Scientist: A tryptophan on a helix stands out at this site on a bacterial PIN domain-containing protein. The binder is an antibody Fv.

The target sequence: MKYLLDTHILLRWLNNNKVLPISIIEIIANPNNIIFVSSVNTSEITIKKSLGKLEVPDDLEEAIEANKFQKLPITIEHSTYITNLLSYHRDPFDRLLIAQAIVEKLTLLTLDTQMLKYSTHIEKLNWFFLNLTLFFA

The starting Fv: VH: QVQLVQSGAEVKKPGSSVKVSCKASGYTFTWYAISWVRQAPGQGLEWMGRILPNHDYTNYAQKFQGRVTITADKSTSTAYMELSSLRSEDTAVYYCARTDGAAGRSFYLDYWGQGTTVTVSS VL: QSVLTQPPSASGTPGQRVTISCSGSSSNIGGYYVNWYQQLPGTAPKLLIYDNNKRPRGVPDRFSGSKSGTSASLAISGLQSEDEADYYCAAWDKSLNAAVFGGGIKLTVL

Folding the sequences together gives this model.
Amino acid sequence: MKYLLDTHILLRWLNNNKVLPISIIEIIANPNNIIFVSSVNTSEITIKKSLGKLEVPDDLEEAIEANKFQKLPITIEHSTYITNLLSYHRDPFDRLLIAQAIVEKLTLLTLDTQMLKYSTHIEKLNWFFLNLTLFFA
Amino acid sequence: QVQLVQSGAEVKKPGSSVKVSCKASGYTFTWYAISWVRQAPGQGLEWMGRILPNHDYTNYAQKFQGRVTITADKSTSTAYMELSSLRSEDTAVYYCARTDGAAGRSFYLDYWGQGTTVTVSS
Amino acid sequence: QSVLTQPPSASGTPGQRVTISCSGSSSNIGGYYVNWYQQLPGTAPKLLIYDNNKRPRGVPDRFSGSKSGTSASLAISGLQSEDEADYYCAAWDKSLNAAVFGGGIKLTVL
């Protein structure tokens, strides 16, 4: 299976003091899965760190490399796909992640119930199925 | 400089257990996994299992499932491998090795401990 | 029997090029990256090649790896006496949910 991490899942994975649901740990830790981390994730983290709104690990790129996450760059196709998304989510980083997941046919891992609303609308478009796995702690 | 330093050699009787330690230094312990690999005298390498210390998550090779327990202590950056119900064919050198922390097409062991000789004899 | 198949031995003379083979299946080499380890006598294994063809720092460029289908090769050019060692291929195996090794090839430098 191919998964894209949302930013909060990535940060909790890297932070030794934060807890993830065991079902998410089992997905990320399984060598039979391919786990993607997007430049959208790192952009969100960097911007929010500079604003004093996130505590982040030192040397984020080294942490991503240590985990052998597949790196997913933003493309023009990803950014223009946002026009097909309904306005349930106001956060531009989350909208870009959803667009990437749809275009690249990845399952977005998230704890955010707002992201489930996009999954419902994508079924109505009949183009792609966005698979969101939602876990509550 | 990444180092993995293992506990000393052990001589054990059949039916007993052994617990080998592996102290890591020179890197962020919680970003990587630790694998355990053994090598019987004159034989090849055999992967036993691994731990992701940050999440206390383990997976074991089927051959060792039920006999091996791999643990880690994040506060001391130390991994442990315990093998129970020892037999003479468990006589081997046991290595710890660092591997990537999560996902897996690229599953390689980049730094190895010096090895711990375990001898099982009656 | 090891999951990955290697011939038990190989030999060459100093300055020669030697190719060491490794054969697997679609559940391992066919879907996952191949890594190679060198084990000098009486020492722990050392990572020699990772991700099919990449060298860690400190590994000379006379060592090279390749993969085709379900088979992999390690090539050693300009063979030296210190290259006398055991060489193991390795990969993840999806069916076994485990890392698997070849049986090892003893390389003798004559």

How should I read the comparisons?

Colleague: All structures and outcomes are computed, and none is measured. Each variant is compared with the parent, the best design so far. Binder residues carry HC or LC, for heavy or light chain, and unprefixed residues are the target's. Numbering is sequential along each chain.

Scientist: What does HC Arg50Asn do in CDR-H2?

Colleague: Predicted binding is greatly reduced. The arginine hydrogen-bonds to the backbone of target Ala29 and rests against Pro31, whereas asparagine keeps no stable contact, probably because it is too short. HC Leu52 also loses Ala29, and HC Gly101 loses its backbone bond to Ala66.

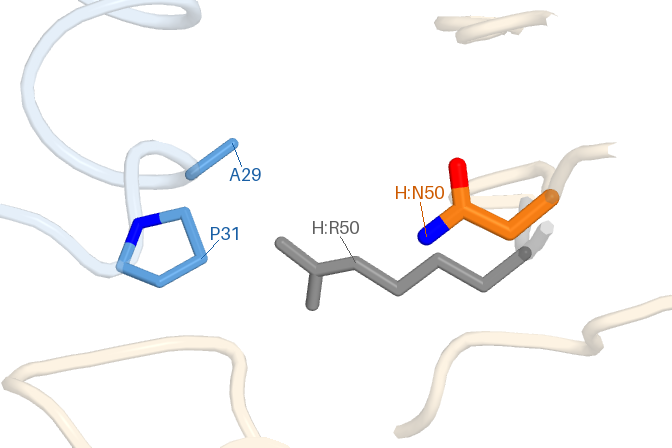
HC Arg50Asn beside target Ala29 and Pro31, with the old side chain gray, the new one orange and target residues blue. Dashes in these pictures mark polar contacts in a single prediction; some don't hold up in repeat predictions, and the text doesn't count them.

Scientist: And HC Ala103Leu/LC Lys94Thr, in CDR-H3 and CDR-L3?

Colleague: It underperforms in silico. The alanine grazes target Ile28, Asn33, Ile35 and Asn67, while leucine lies against Pro31 instead, perhaps for lack of room. LC Thr94 hydrogen-bonds to Asn32, where lysine only packs. Either mutation could be responsible.

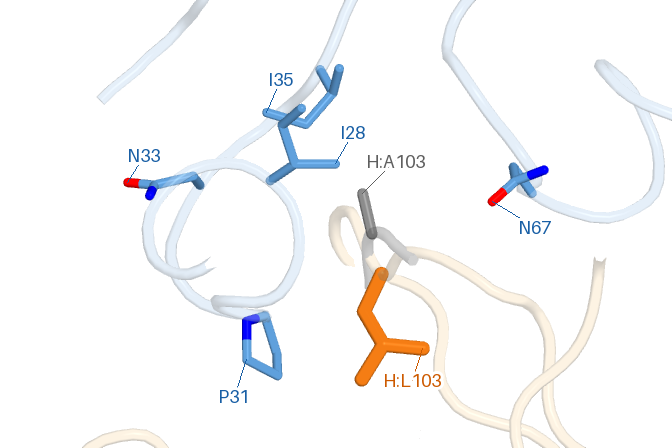
HC Ala103Leu among target Ile28, Pro31, Asn33, Ile35 and Asn67.

Scientist: How about HC Arg105Thr/LC Lys94Gln?

Colleague: Predicted binding is essentially unchanged, so the parent stays. Threonine takes over the contact with target Ile34, and glutamine the one with Asn32. Neither positive charge seems necessary against these uncharged partners.

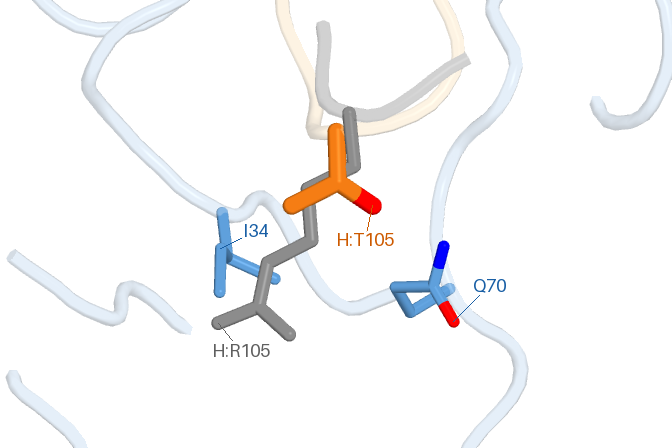
HC Arg105Thr near target Ile34 and Gln70.

Scientist: What happens with HC Tyr32Ile/HC Tyr57Asp, in CDR-H1 and CDR-H2?

Colleague: Computed binding goes down sharply. In the parent, HC Tyr32 touches target Ala66, and HC Tyr57 lies across the helical Ile25, Glu26 and Ala29. The variant cannot be placed reliably, so its contacts are unknown. Aspartate would plausibly cover less nonpolar surface and repel Glu26, but the isoleucine may contribute too.

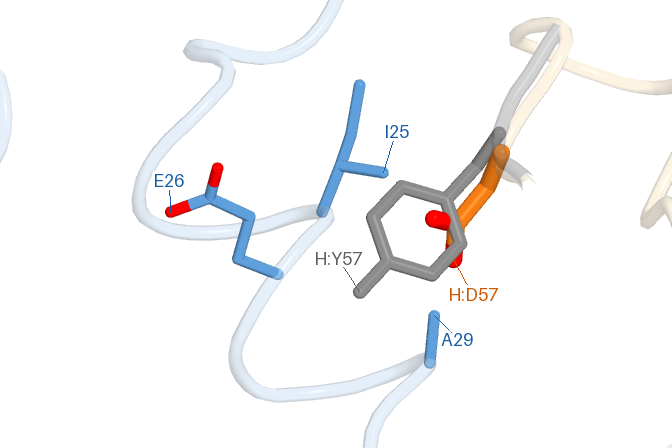
HC Tyr57Asp laid onto the parent's pose, with target Ile25, Glu26 and Ala29.

Scientist: And HC Tyr32Phe/HC Ala102Ile?

Colleague: That comes out behind in the prediction. Phenylalanine preserves the contact with target Ala66. In CDR-H3, however, alanine nestles against Trp13, Asn67 and Phe69, while isoleucine meets Ala29 instead. HC Asp100 leaves Lys68 and HC Gly101 loses its bond to Ala66, suggesting that the branched side chain displaces the loop, though its effect is not isolated.

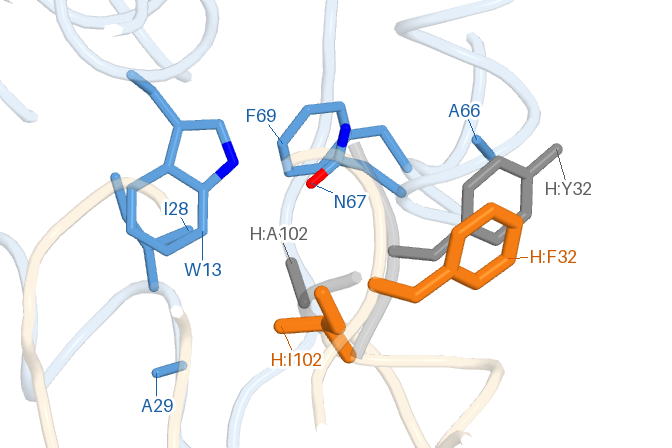
HC Tyr32Phe/HC Ala102Ile with target Trp13, Ala29, Ala66, Asn67 and Phe69.

Scientist: What about HC Gly104Thr alone?

Colleague: It is about level with the parent in silico. Glycine skims target Pro31 and Asn33, and threonine leans on Lys68. There appears to be room for a small side chain, with no evident benefit.

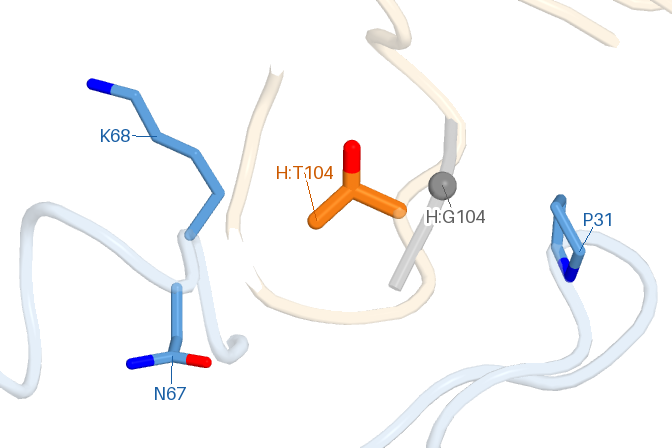
HC Gly104Thr near target Pro31, Asn67 and Lys68.

Scientist: How does HC Ser106Glu/LC Asn97Val fare?

Colleague: Computed binding hardly moves. Glutamate packs against target Lys68, which serine only brushes, but no salt bridge appears despite the opposite charges. In CDR-L3, valine gives up asparagine's faint contacts with Asn30 and Asn32.

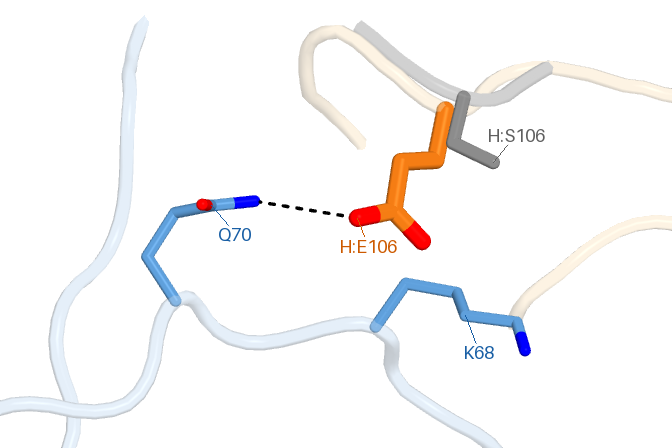
HC Ser106Glu beside target Lys68 and Gln70.

Scientist: And HC Leu52Val/HC Tyr57Trp, both in CDR-H2?

Colleague: This variant is predicted to bind far worse. The parent's leucine sits against target Trp13 and Ala29, and its tyrosine against Ile25, Glu26 and Ala29. Valine may fall short and tryptophan may crowd the helix, but without a dependable pose both ideas are conjecture.

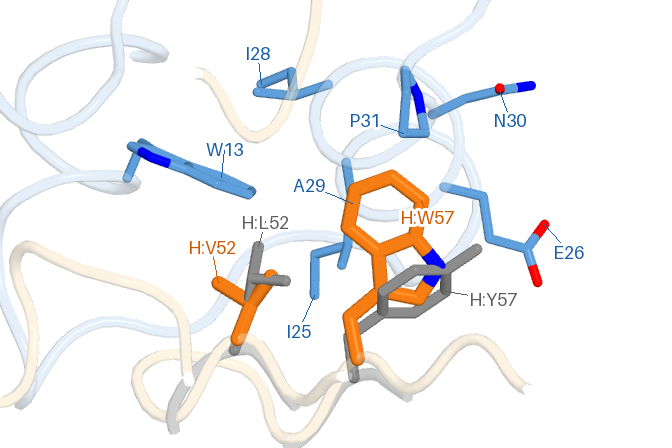
HC Leu52Val/HC Tyr57Trp laid onto the parent's pose, with target Trp13, Ile25, Glu26 and Ala29.

Scientist: What does HC Ala103Gly/LC Tyr32Phe give?

Colleague: Predicted binding is improved, and it becomes the parent. Alanine's glancing contacts give way to a hydrogen bond between the backbones of glycine and target Ile28, so the loop may settle closer. In CDR-L1, phenylalanine lacks tyrosine's hydroxyl and packs against Asn32 instead of hydrogen-bonding to it. The gain belongs to the pair.

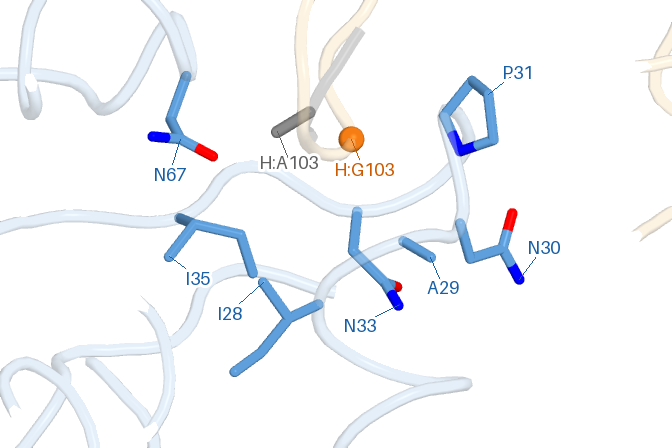
HC Ala103Gly among target Ile28, Pro31, Asn33, Ile35 and Asn67.

Scientist: How about HC Ala102Glu/HC Gly104Ser?

Colleague: Computed binding goes down. Glutamate trades alanine's packing against target Trp13, Asn67 and Phe69 for marginal contacts, and the loop loses its backbone bonds to Ala66 and Ile28. Serine keeps the backbone bond to Asn33 that glycine makes in this parent and adds one to the Lys68 backbone. I suspect the larger, charged glutamate suits this partly aromatic spot poorly.

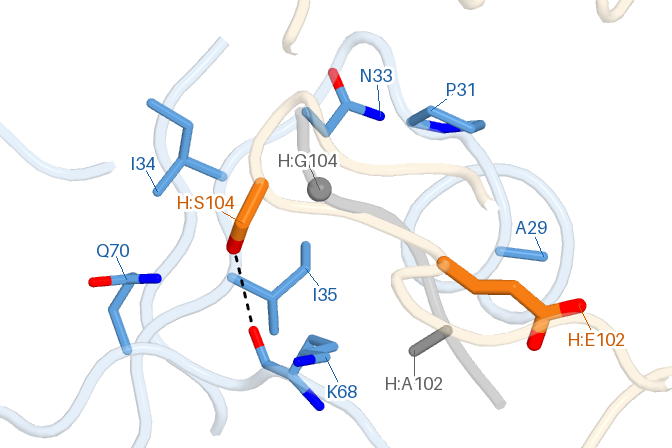
HC Ala102Glu/HC Gly104Ser with target Ala29, Pro31, Asn33 and Lys68.

Scientist: And HC Leu52Ile/HC Asp100Phe?

Colleague: It outperforms the parent in silico, and both mutations carry forward. Isoleucine retains target Trp13 and Ala29. Phenylalanine, like aspartate, lies against Lys68, which now forms a salt bridge with LC Asp51 and loses its hydrogen bond to HC Tyr108. The ring may suit lysine's hydrocarbon stem while leaving its charge to another partner, although neither mutation is tested alone.

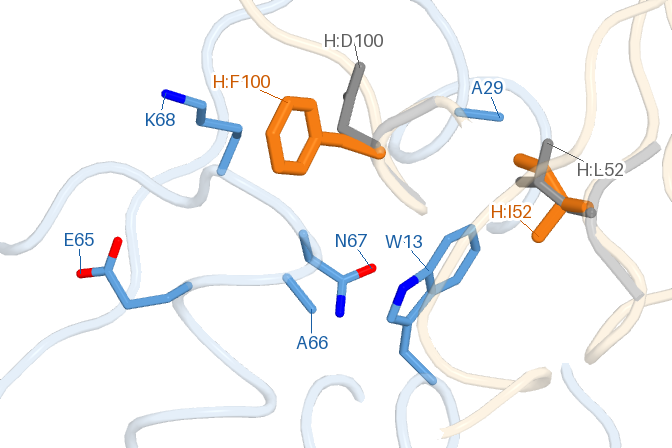
HC Leu52Ile/HC Asp100Phe with target Trp13, Ala29, Glu65, Ala66 and Lys68.

Scientist: What happens with HC Gly103Ala/HC Gly104Ser?

Colleague: Predicted binding is about the same, so the glycines stay. Alanine keeps the backbone bond to target Ile28 and adds contact with Asn30, showing that this bond does not require glycine. Serine exchanges the backbone bond to Asn33 for packing against Lys68.

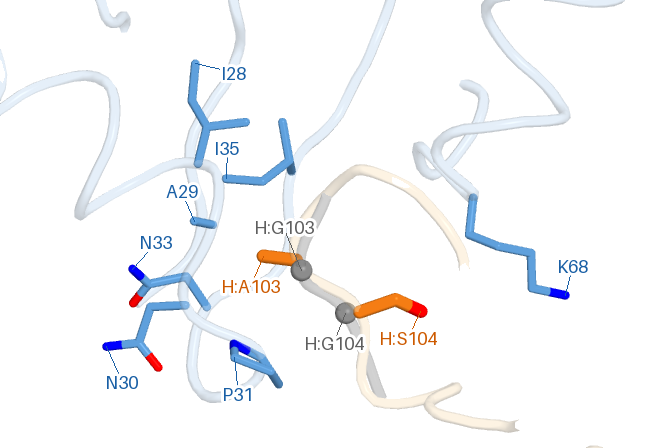
HC Gly103Ala/HC Gly104Ser near target Ile28, Asn30, Asn33 and Lys68.

Scientist: And HC Ile52Gly/LC Trp92Met?

Colleague: That comes out far behind in the prediction. Without a side chain, glycine loses target Trp13 and Ala29, and HC Ala102 also leaves Trp13 and Phe69. In CDR-L3, methionine still touches Pro31 but lacks tryptophan's hydrogen bond to Asn32. Both the lost nonpolar packing and the missing donor could matter.

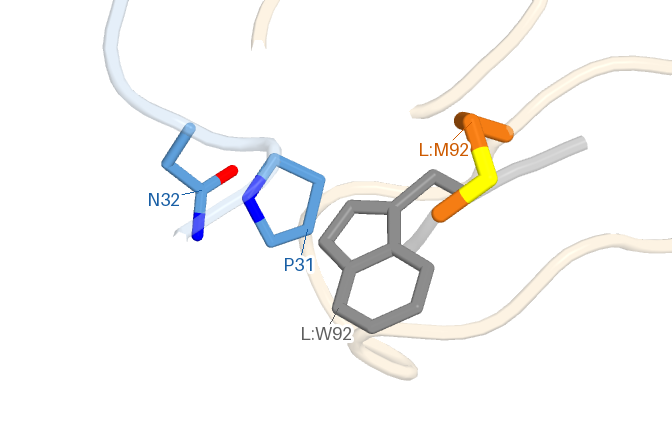
LC Trp92Met beside target Pro31 and Asn32.

Scientist: What does HC Trp31Thr do in CDR-H1?

Colleague: Computed binding goes up, and the mutation is kept. Tryptophan spans target Glu62, Ala63 and Ala66, while threonine touches only Ala63. However, HC Tyr32 now packs against and hydrogen-bonds to Glu62, and HC Phe100 reaches Glu65. The smaller residue may let its neighbours approach this helix, outweighing HC Ala102's loss of Trp13 and Phe69.

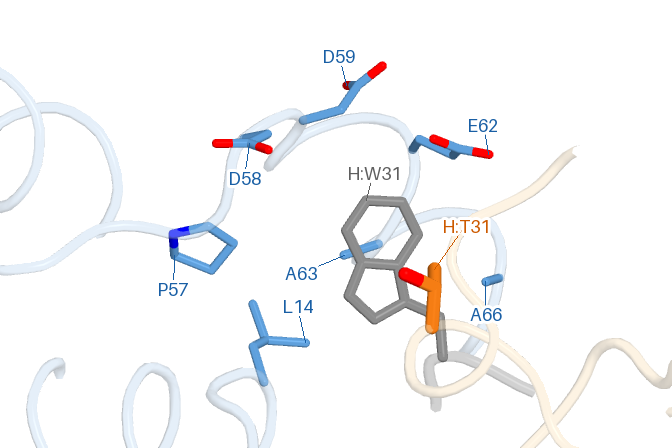
HC Trp31Thr near target Glu62, Ala63 and Ala66.

Scientist: Which design is best overall?

Colleague: The one carrying HC Trp31Thr/HC Leu52Ile/HC Asp100Phe/HC Ala103Gly/LC Tyr32Phe. It is predicted to bind far better than the start, with a confidently modelled interface.

Its sequence: VH: QVQLVQSGAEVKKPGSSVKVSCKASGYTFTTYAISWVRQAPGQGLEWMGRIIPNHDYTNYAQKFQGRVTITADKSTSTAYMELSSLRSEDTAVYYCARTFGAGGRSFYLDYWGQGTTVTVSS VL: QSVLTQPPSASGTPGQRVTISCSGSSSNIGGFYVNWYQQLPGTAPKLLIYDNNKRPRGVPDRFSGSKSGTSASLAISGLQSEDEADYYCAAWDKSLNAAVFGGGIKLTVL

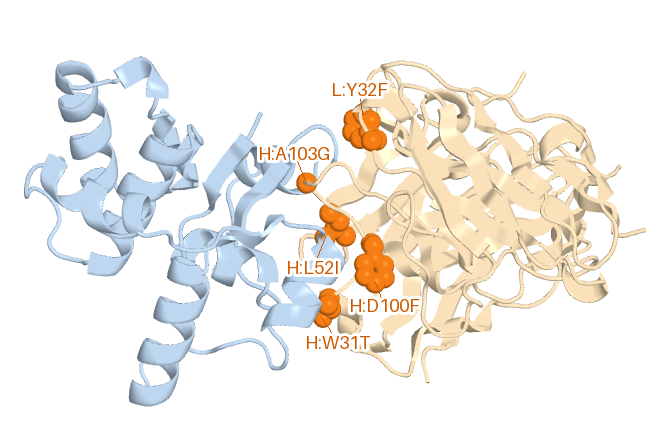
The whole final complex, with the target pale blue, the binder pale orange and side chains that differ from the start as orange spheres.

Scientist: So what does this target want from a binder?

Colleague: Around target Trp13 and the helix bearing Ile25 and Ala29, the predictions favor a long hydrogen-bond donor at HC Arg50, an aliphatic side chain such as HC Ile52, and the ring of HC Tyr57. Only the arginine's role is isolated.

They favor small residues from HC Gly101 to HC Gly104, whose backbone bonds to target Ala66, Asn67, Ile28 and Asn33. Lys68 takes packing from HC Phe100 and a countercharge from LC Asp51. The Glu62 helix suits compact HC Thr31 beside HC Tyr32, while Pro31 and Asn32 meet LC Trp92, an aromatic donor.

Modelled binding tolerates the swaps at HC Arg105 and HC Ser106. The predictions argue against shortening HC Arg50 and, less certainly because the mutations come in pairs, against bulk at HC positions 102 and 103, negative charge at HC position 102, shrinking HC Ile52, or replacing HC Tyr57 or LC Trp92.